User: The target is a gene transfer agent family protein from Hyphomicrobiales.

Target sequence: MSKPNLKAEFVSEWADGEFLFALKAGQIEELEKICDEGIGKIAFRCFSGTDFTYKHVRETIRLALIGGGMPAVEAERKAKTYIDGCPIDHQGDPFSNLKTARKVLQAVYFGWEDLPPLGEAEAGETPATEPTSETSEQPS

Starting nanobody, numbered sequentially: QVQLVESGGALVQPGGSLRLSCAASGFTVSRYFMRWYRQAPGKEREWVAGMAGFTDPTSYEDSVKGRFTISRDDARNTVYLQMNSLKPEDTAVYYCNVFIGDDYWGQGTQVTVSS

Predicted starting complex, target first:
């Protein structure tokens, strides 16, 4: 089975366009300072029920835009426009603010793996890869 | 296709134990945040436990901490919830969840704690 993509970055629709999201080491350190806790706890809060705060969502997105190359002033302007005063999650929106922050944190923690869209998951195989267990997979 | 199938729910007496299983297919459980939720009648679905990845950090809702343990068997691609010291207020349908760009849910398994 091939190794998953281990880079902590991805391209996604959000707000008014398509952007590169990348929370690099400098952005991770800043996020930790802003939230006053470590990246592992920030990620677990965002995935662990309703423990996340508005700041967790907003700053994760803003800093990931900066790490993806957006100038800091523009990233703040987009946060003011598309996050401040806006719904944290929106029914049926795979690009909501909460889901976007979760994608960023998942990429930081595990790397990003490109999966097929939901409606094609079983039809779009990753064929090669193969049988995994002893075929499996993976041997080693 | 991402699929999650829970099993192991049962009727059990207070103080008893139960192990729930979540068999996953279409993705590798060690590569994502895996979570258990529960929903009691008339209530909203609530988070119970979560685990991430390779280093196995786990977290728990306060009322289950010390009684419930989430774990994983990578060879079987399965996540477990070991529930000890069960109380009537643990009665609920328990759901397995994974986030892969969006939330995916299993069908749920009923746990009933009753004398």

Model: All structures and changes in binding discussed here are computational predictions, with no measurement to confirm them.

User: What does F33->L in the nanobody's CDR1 do?

Model: Predicted affinity falls sharply. F33 packs against the target's F44, F47, Y109 and F110, a cluster of aromatic rings. With leucine, the complex cannot be modelled reliably. Leucine is still hydrophobic, but probably lacks the broad, flat face needed to fill this site.

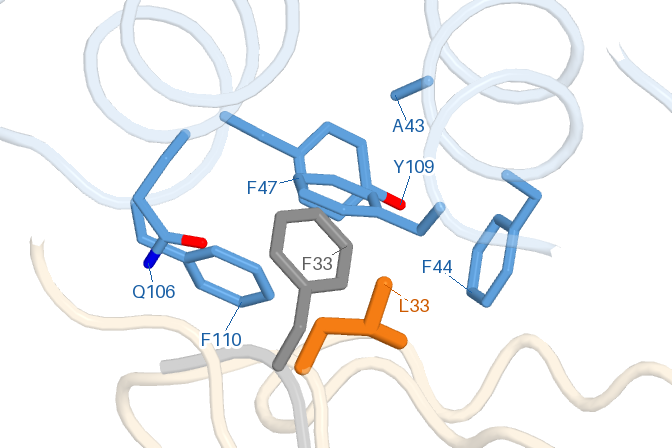
F33->L beside target F44, F47, Y109 and F110, with the old side chain gray, the new one orange and target residues blue. Dashes in these pictures mark polar contacts in a single prediction; the text follows the consensus of the predictions, so the two can differ.

User: What about R35->N, also in CDR1?

Model: It is predicted to be neutral. R35 packs on target F47 and hydrogen-bonds to its backbone, but sits near another positive charge, target R102. Asparagine keeps the bond and sheds both the packing and the charge. The pose shifts, bringing binder F33 against target A43 and breaking the bond from binder S59 to target S48. Gains and losses may cancel, and the parent is unchanged.

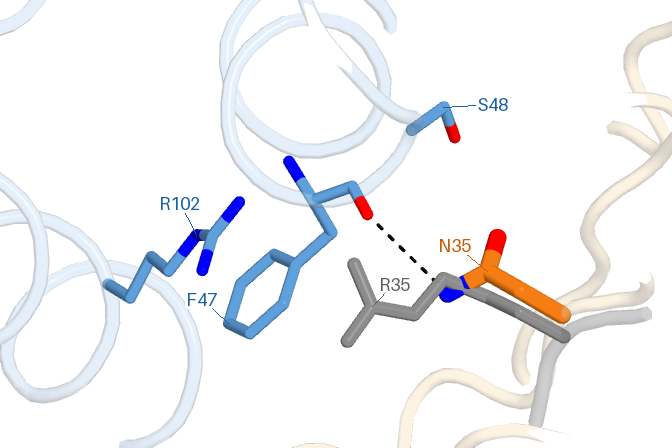
R35->N with target F47, S48 and R102.

User: How does Y32->L in the same loop fare?

Model: It ranks about level with the parent and is not kept. Y32 packs on target Q106 and hydrogen-bonds to E113, while leucine retains only the packing. In the shifted pose, binder R31 meets target F110 and binder F54 meets Y109. The hydrogen bond seems dispensable, at least when other packing can compensate.

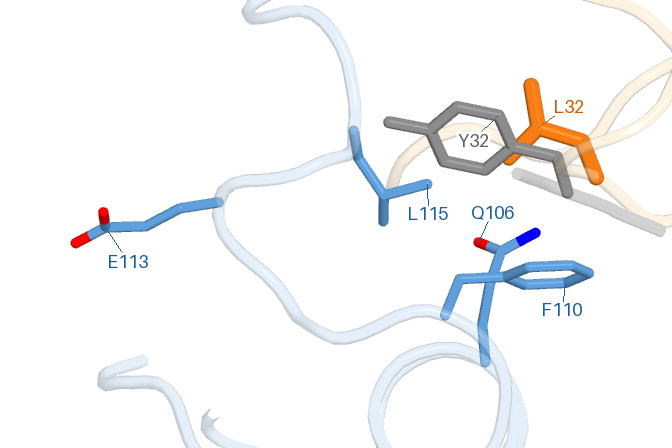
Y32->L with target Q106, F110, E113 and L115.

User: And P57->I in CDR2?

Model: This variant ranks worse. P57 rests against target F44, and with isoleucine no dependable binding pose emerges. Proline supplies a compact nonpolar surface and also restrains the backbone, so replacing it may disturb the loop's shape.

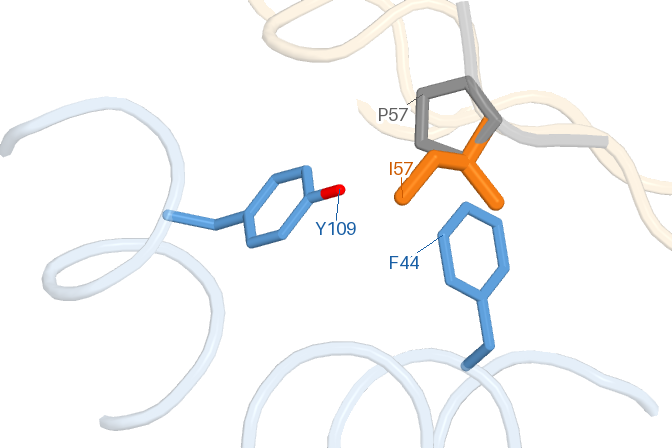
P57->I near target F44 and Y109, with the variant laid onto the parent's pose.

User: What happens with I100->L in CDR3?

Model: Predicted affinity is essentially unchanged. Both side chains pack on target L115, and the variant adds a contact between binder F54 and target Y109. This nonpolar spot appears to accept either branching pattern. I100 stays.

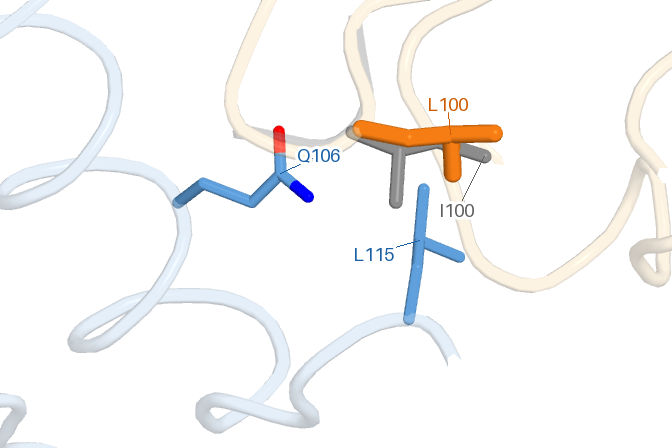
I100->L near target Q106 and L115, with the parent laid onto the variant's pose.

User: What is the effect of D102->K in CDR3?

Model: The mutation is predicted to be deleterious. Binder D102 packs against target K99 and forms a salt bridge with it. The lysine variant has no well-defined placement on the target, plausibly because an attractive charge pair becomes a repulsive one.

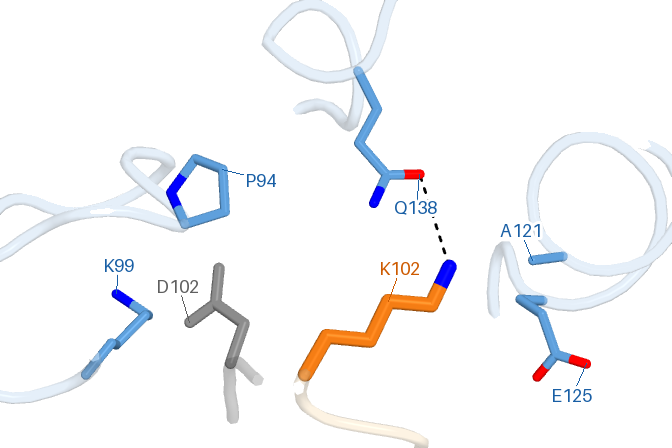
D102->K with target P94, K99, A121, E125 and Q138.

User: How about G50->A in CDR2?

Model: Predicted affinity rises, and this variant becomes the parent. Glycine only grazes target F44, whereas alanine's methyl group packs against the ring. The pose also adjusts so that binder F33 reaches target A43. The methyl likely fills a small gap beside the aromatic cluster without crowding it.

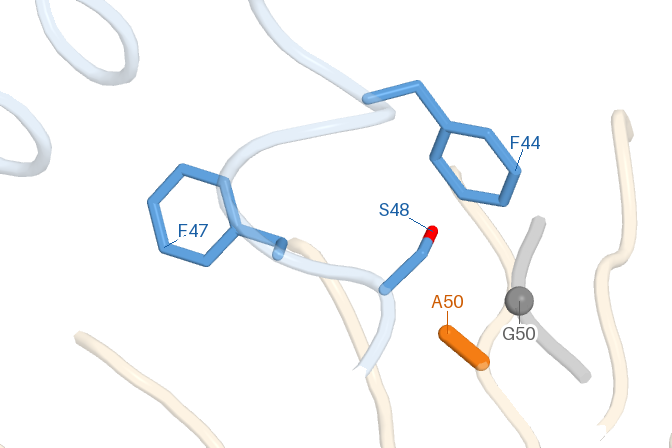
G50->A with target F44, F47 and S48.

User: With A50 in place, what does F33->M do?

Model: It ranks far worse. In this parent, F33 contacts target A43, F44, F47, Y109 and F110, and methionine leaves the pose uncertain. Neither branched leucine nor flexible methionine can stand in for it, which suggests the site needs an aromatic ring's shape as well as hydrophobicity.

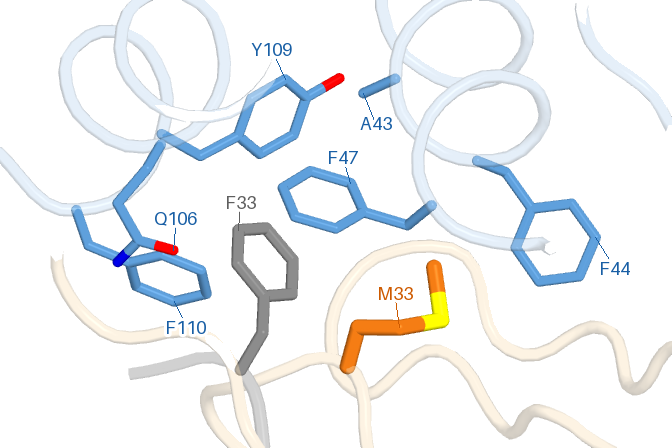
F33->M among target A43, F44, F47, Q106, Y109 and F110.

User: What about A52->F in CDR2?

Model: Predicted affinity falls. A52 packs on target F44 and Y109. Phenylalanine keeps those contacts and adds F110, while binder R31 gains a hydrogen bond to the F110 backbone. But the pose moves: binder F33 and A50 both lose target F44, and binder S59 loses its bond to S48. The larger ring seems to make its own contacts at its neighbours' expense.

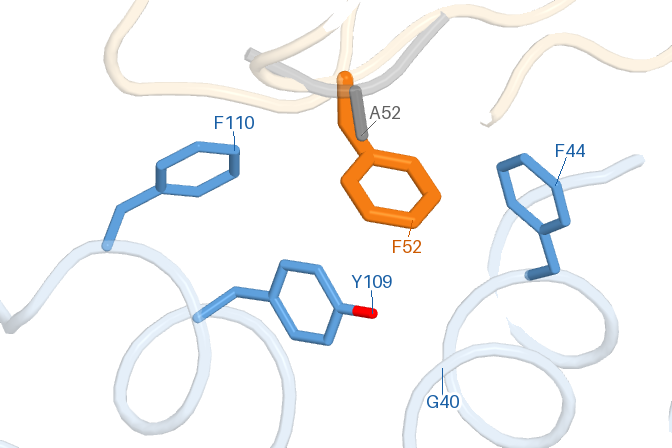
A52->F near target G40, F44, Y109 and F110, with the parent laid onto the variant's pose.

User: And T55->I in that loop?

Model: The variant ranks below the parent. T55 hydrogen-bonds to target Y109 in the parent, whereas isoleucine makes no lasting contact with the target and the pose shifts. Both residues branch near the backbone, but only threonine has a hydroxyl, so the lost bond is a likely cause.

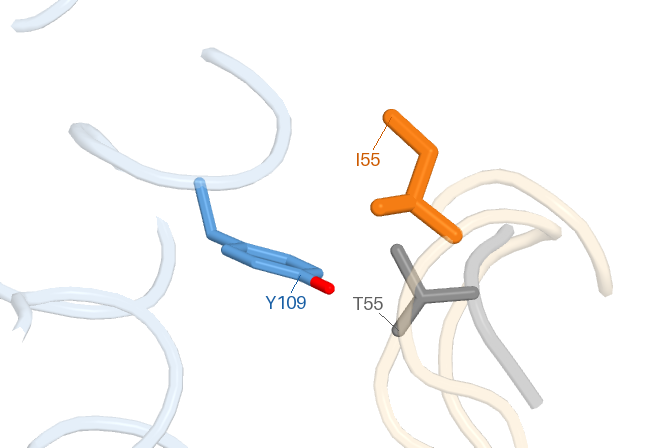
T55->I beside target Y109.

User: How does R31->Y in CDR1 compare?

Model: It is predicted to be deleterious. R31 forms a salt bridge with target E113 in the starting design, though in this parent it only brushes P4, L6, F110 and E113. Tyrosine packs on target P4 in a shifted pose. Losing a positive charge near E113 might matter, but the contacts do not clearly explain the result.

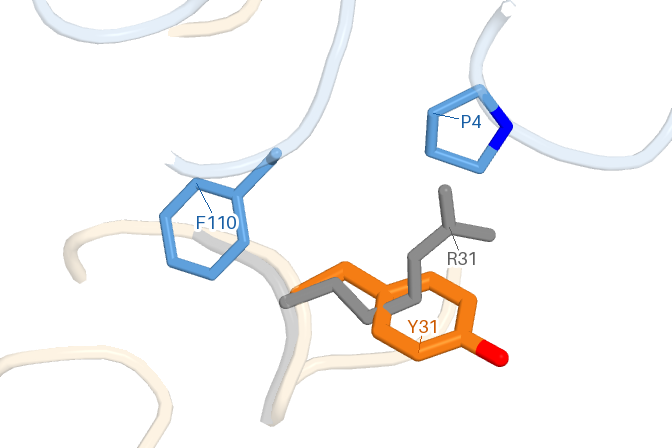
R31->Y near target P4 and F110, with the parent laid onto the variant's pose.

User: What comes of G101->L in CDR3?

Model: Predicted affinity drops. G101 lies at the fringe of target K103, Q106 and W112. Leucine packs on W112, but the nanobody shifts, separating its F33 from target A43, its S59 from S48 and its I100 from L115. Glycine's small size or backbone freedom probably helps the loop sit properly.

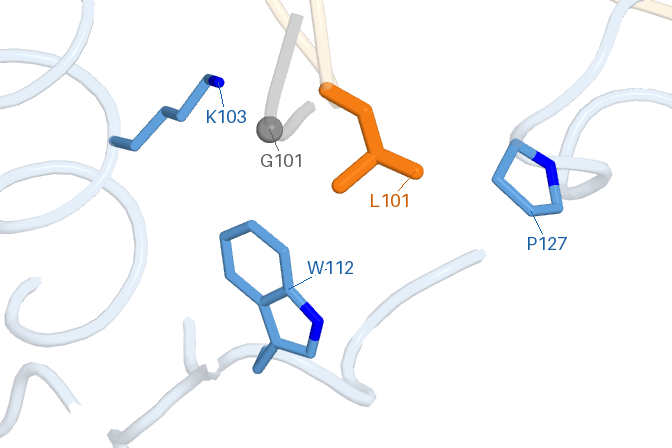
G101->L with target K103, W112 and P127.

User: What does P57->K do in CDR2?

Model: This mutation is predicted to be strongly deleterious. Proline packs on target F44, and with lysine the nanobody has no trustworthy pose. Like isoleucine, lysine removes proline's backbone restraint. It also brings a charge to a nonpolar contact, which may account for the larger penalty.

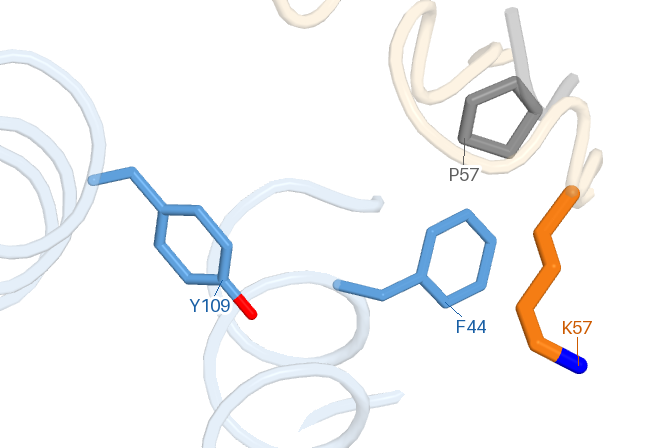
P57->K near target F44 and Y109.

User: And Y32->D in CDR1?

Model: It ranks far below the parent. Here Y32 packs on target Q106 and L115 and hydrogen-bonds to E113, while the aspartate variant cannot be placed with confidence. Since leucine is tolerated in the starting design, the likely problems are the loss of nonpolar bulk and a negative charge close to E113.

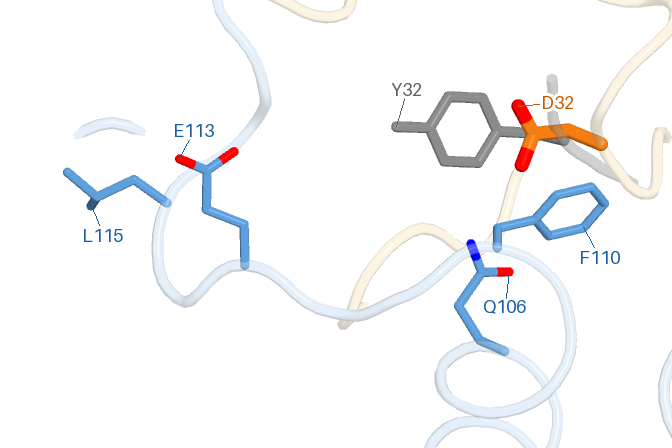
Y32->D with target Q106, F110, E113 and L115.

User: How does Y104->L in CDR3 turn out?

Model: The mutation is predicted to be beneficial and is carried forward alongside A50. Tyrosine makes only glancing contact with target P116, while leucine packs on target L118. As the pose adjusts, binder V2 also reaches L118, and binder F33 meets target Q106. The smaller aliphatic side chain may let this edge of the interface close up.

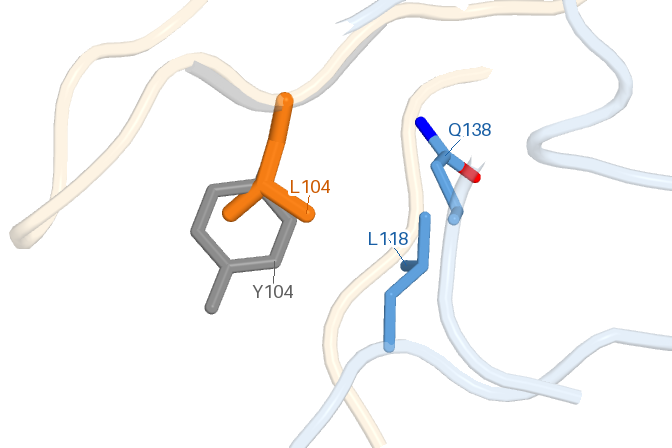
Y104->L near target L118 and Q138, with the parent laid onto the variant's pose.

User: What about F99->L in CDR3?

Model: This variant ranks better and becomes the parent. Binder F99 packs on target F47, K99, R102 and K103, and its backbone hydrogen-bonds to Q106. Leucine keeps all of this except the packing on K99. In the shifted pose, the backbones of binder F33 and G101 bond to target Q106 and K103 respectively, and binder D103 gains a salt bridge with target K99. Less bulk apparently lets the loop settle against the target's helix, where these polar contacts can form.

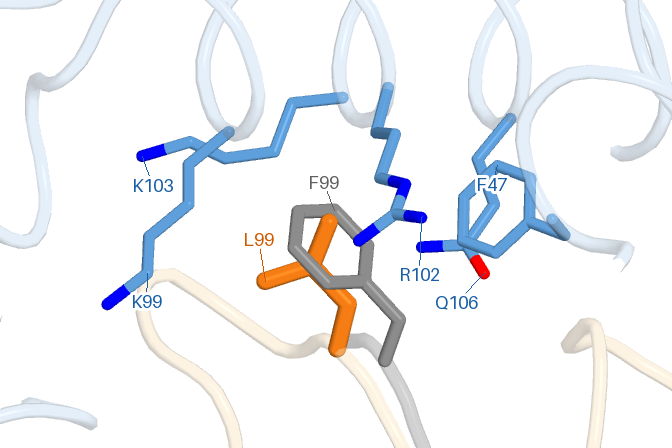
F99->L with target F47, K99, R102, K103 and Q106.

User: Which design is best overall?

Model: The one combining G50->A, Y104->L and F99->L. It ranks far better than the starting nanobody, and its interface is predicted with confidence.

Its sequence is: QVQLVESGGALVQPGGSLRLSCAASGFTVSRYFMRWYRQAPGKEREWVAAMAGFTDPTSYEDSVKGRFTISRDDARNTVYLQMNSLKPEDTAVYYCNVLIGDDLWGQGTQVTVSS

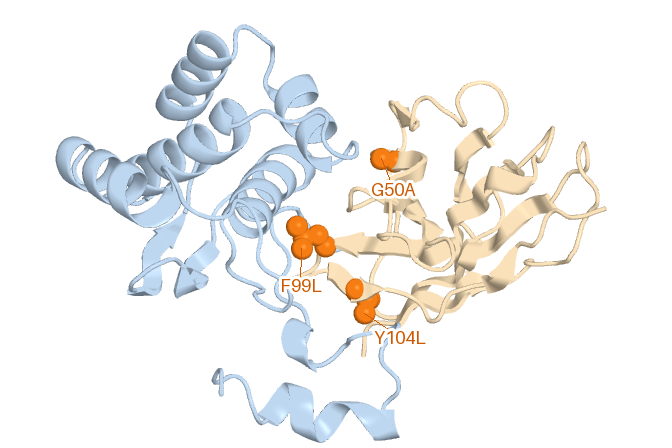
The whole final complex, with the target pale blue, the nanobody pale orange and the side chains that differ from the start as orange spheres.

User: What does this target want from a binder?

Model: The predictions favor a close fit to the target's aromatic cluster of F44, F47, Y109 and F110. Binder F33 is central and appears to need its ring. Around it, compact residues are preferred: alanine at 50 and 52, and proline at 57. Binder T55 and S59 offer hydroxyls that can bond to target Y109 and S48.

Along the target's stretch from K99 to Q106, the predictions favor leucine at binder position 99, glycine at 101, and the acidic D102 and D103 facing target K99. Toward target L115 and L118, aliphatic side chains suit best: isoleucine or leucine at binder position 100 and leucine at 104, although the final model has V2 and I100 making the contacts with L118. Near target E113, arginine is preferred to tyrosine at binder position 31, and position 32 accepts tyrosine or leucine. Position 35, beside target F47, takes arginine or asparagine.

The changes to avoid are nonaromatic replacements for F33, loss of P57 or the T55 hydroxyl, negative charge at 32, positive charge at 102, and bulk at 52 or 101. In these models, a new contact tends to help only when the rest of the interface stays seated.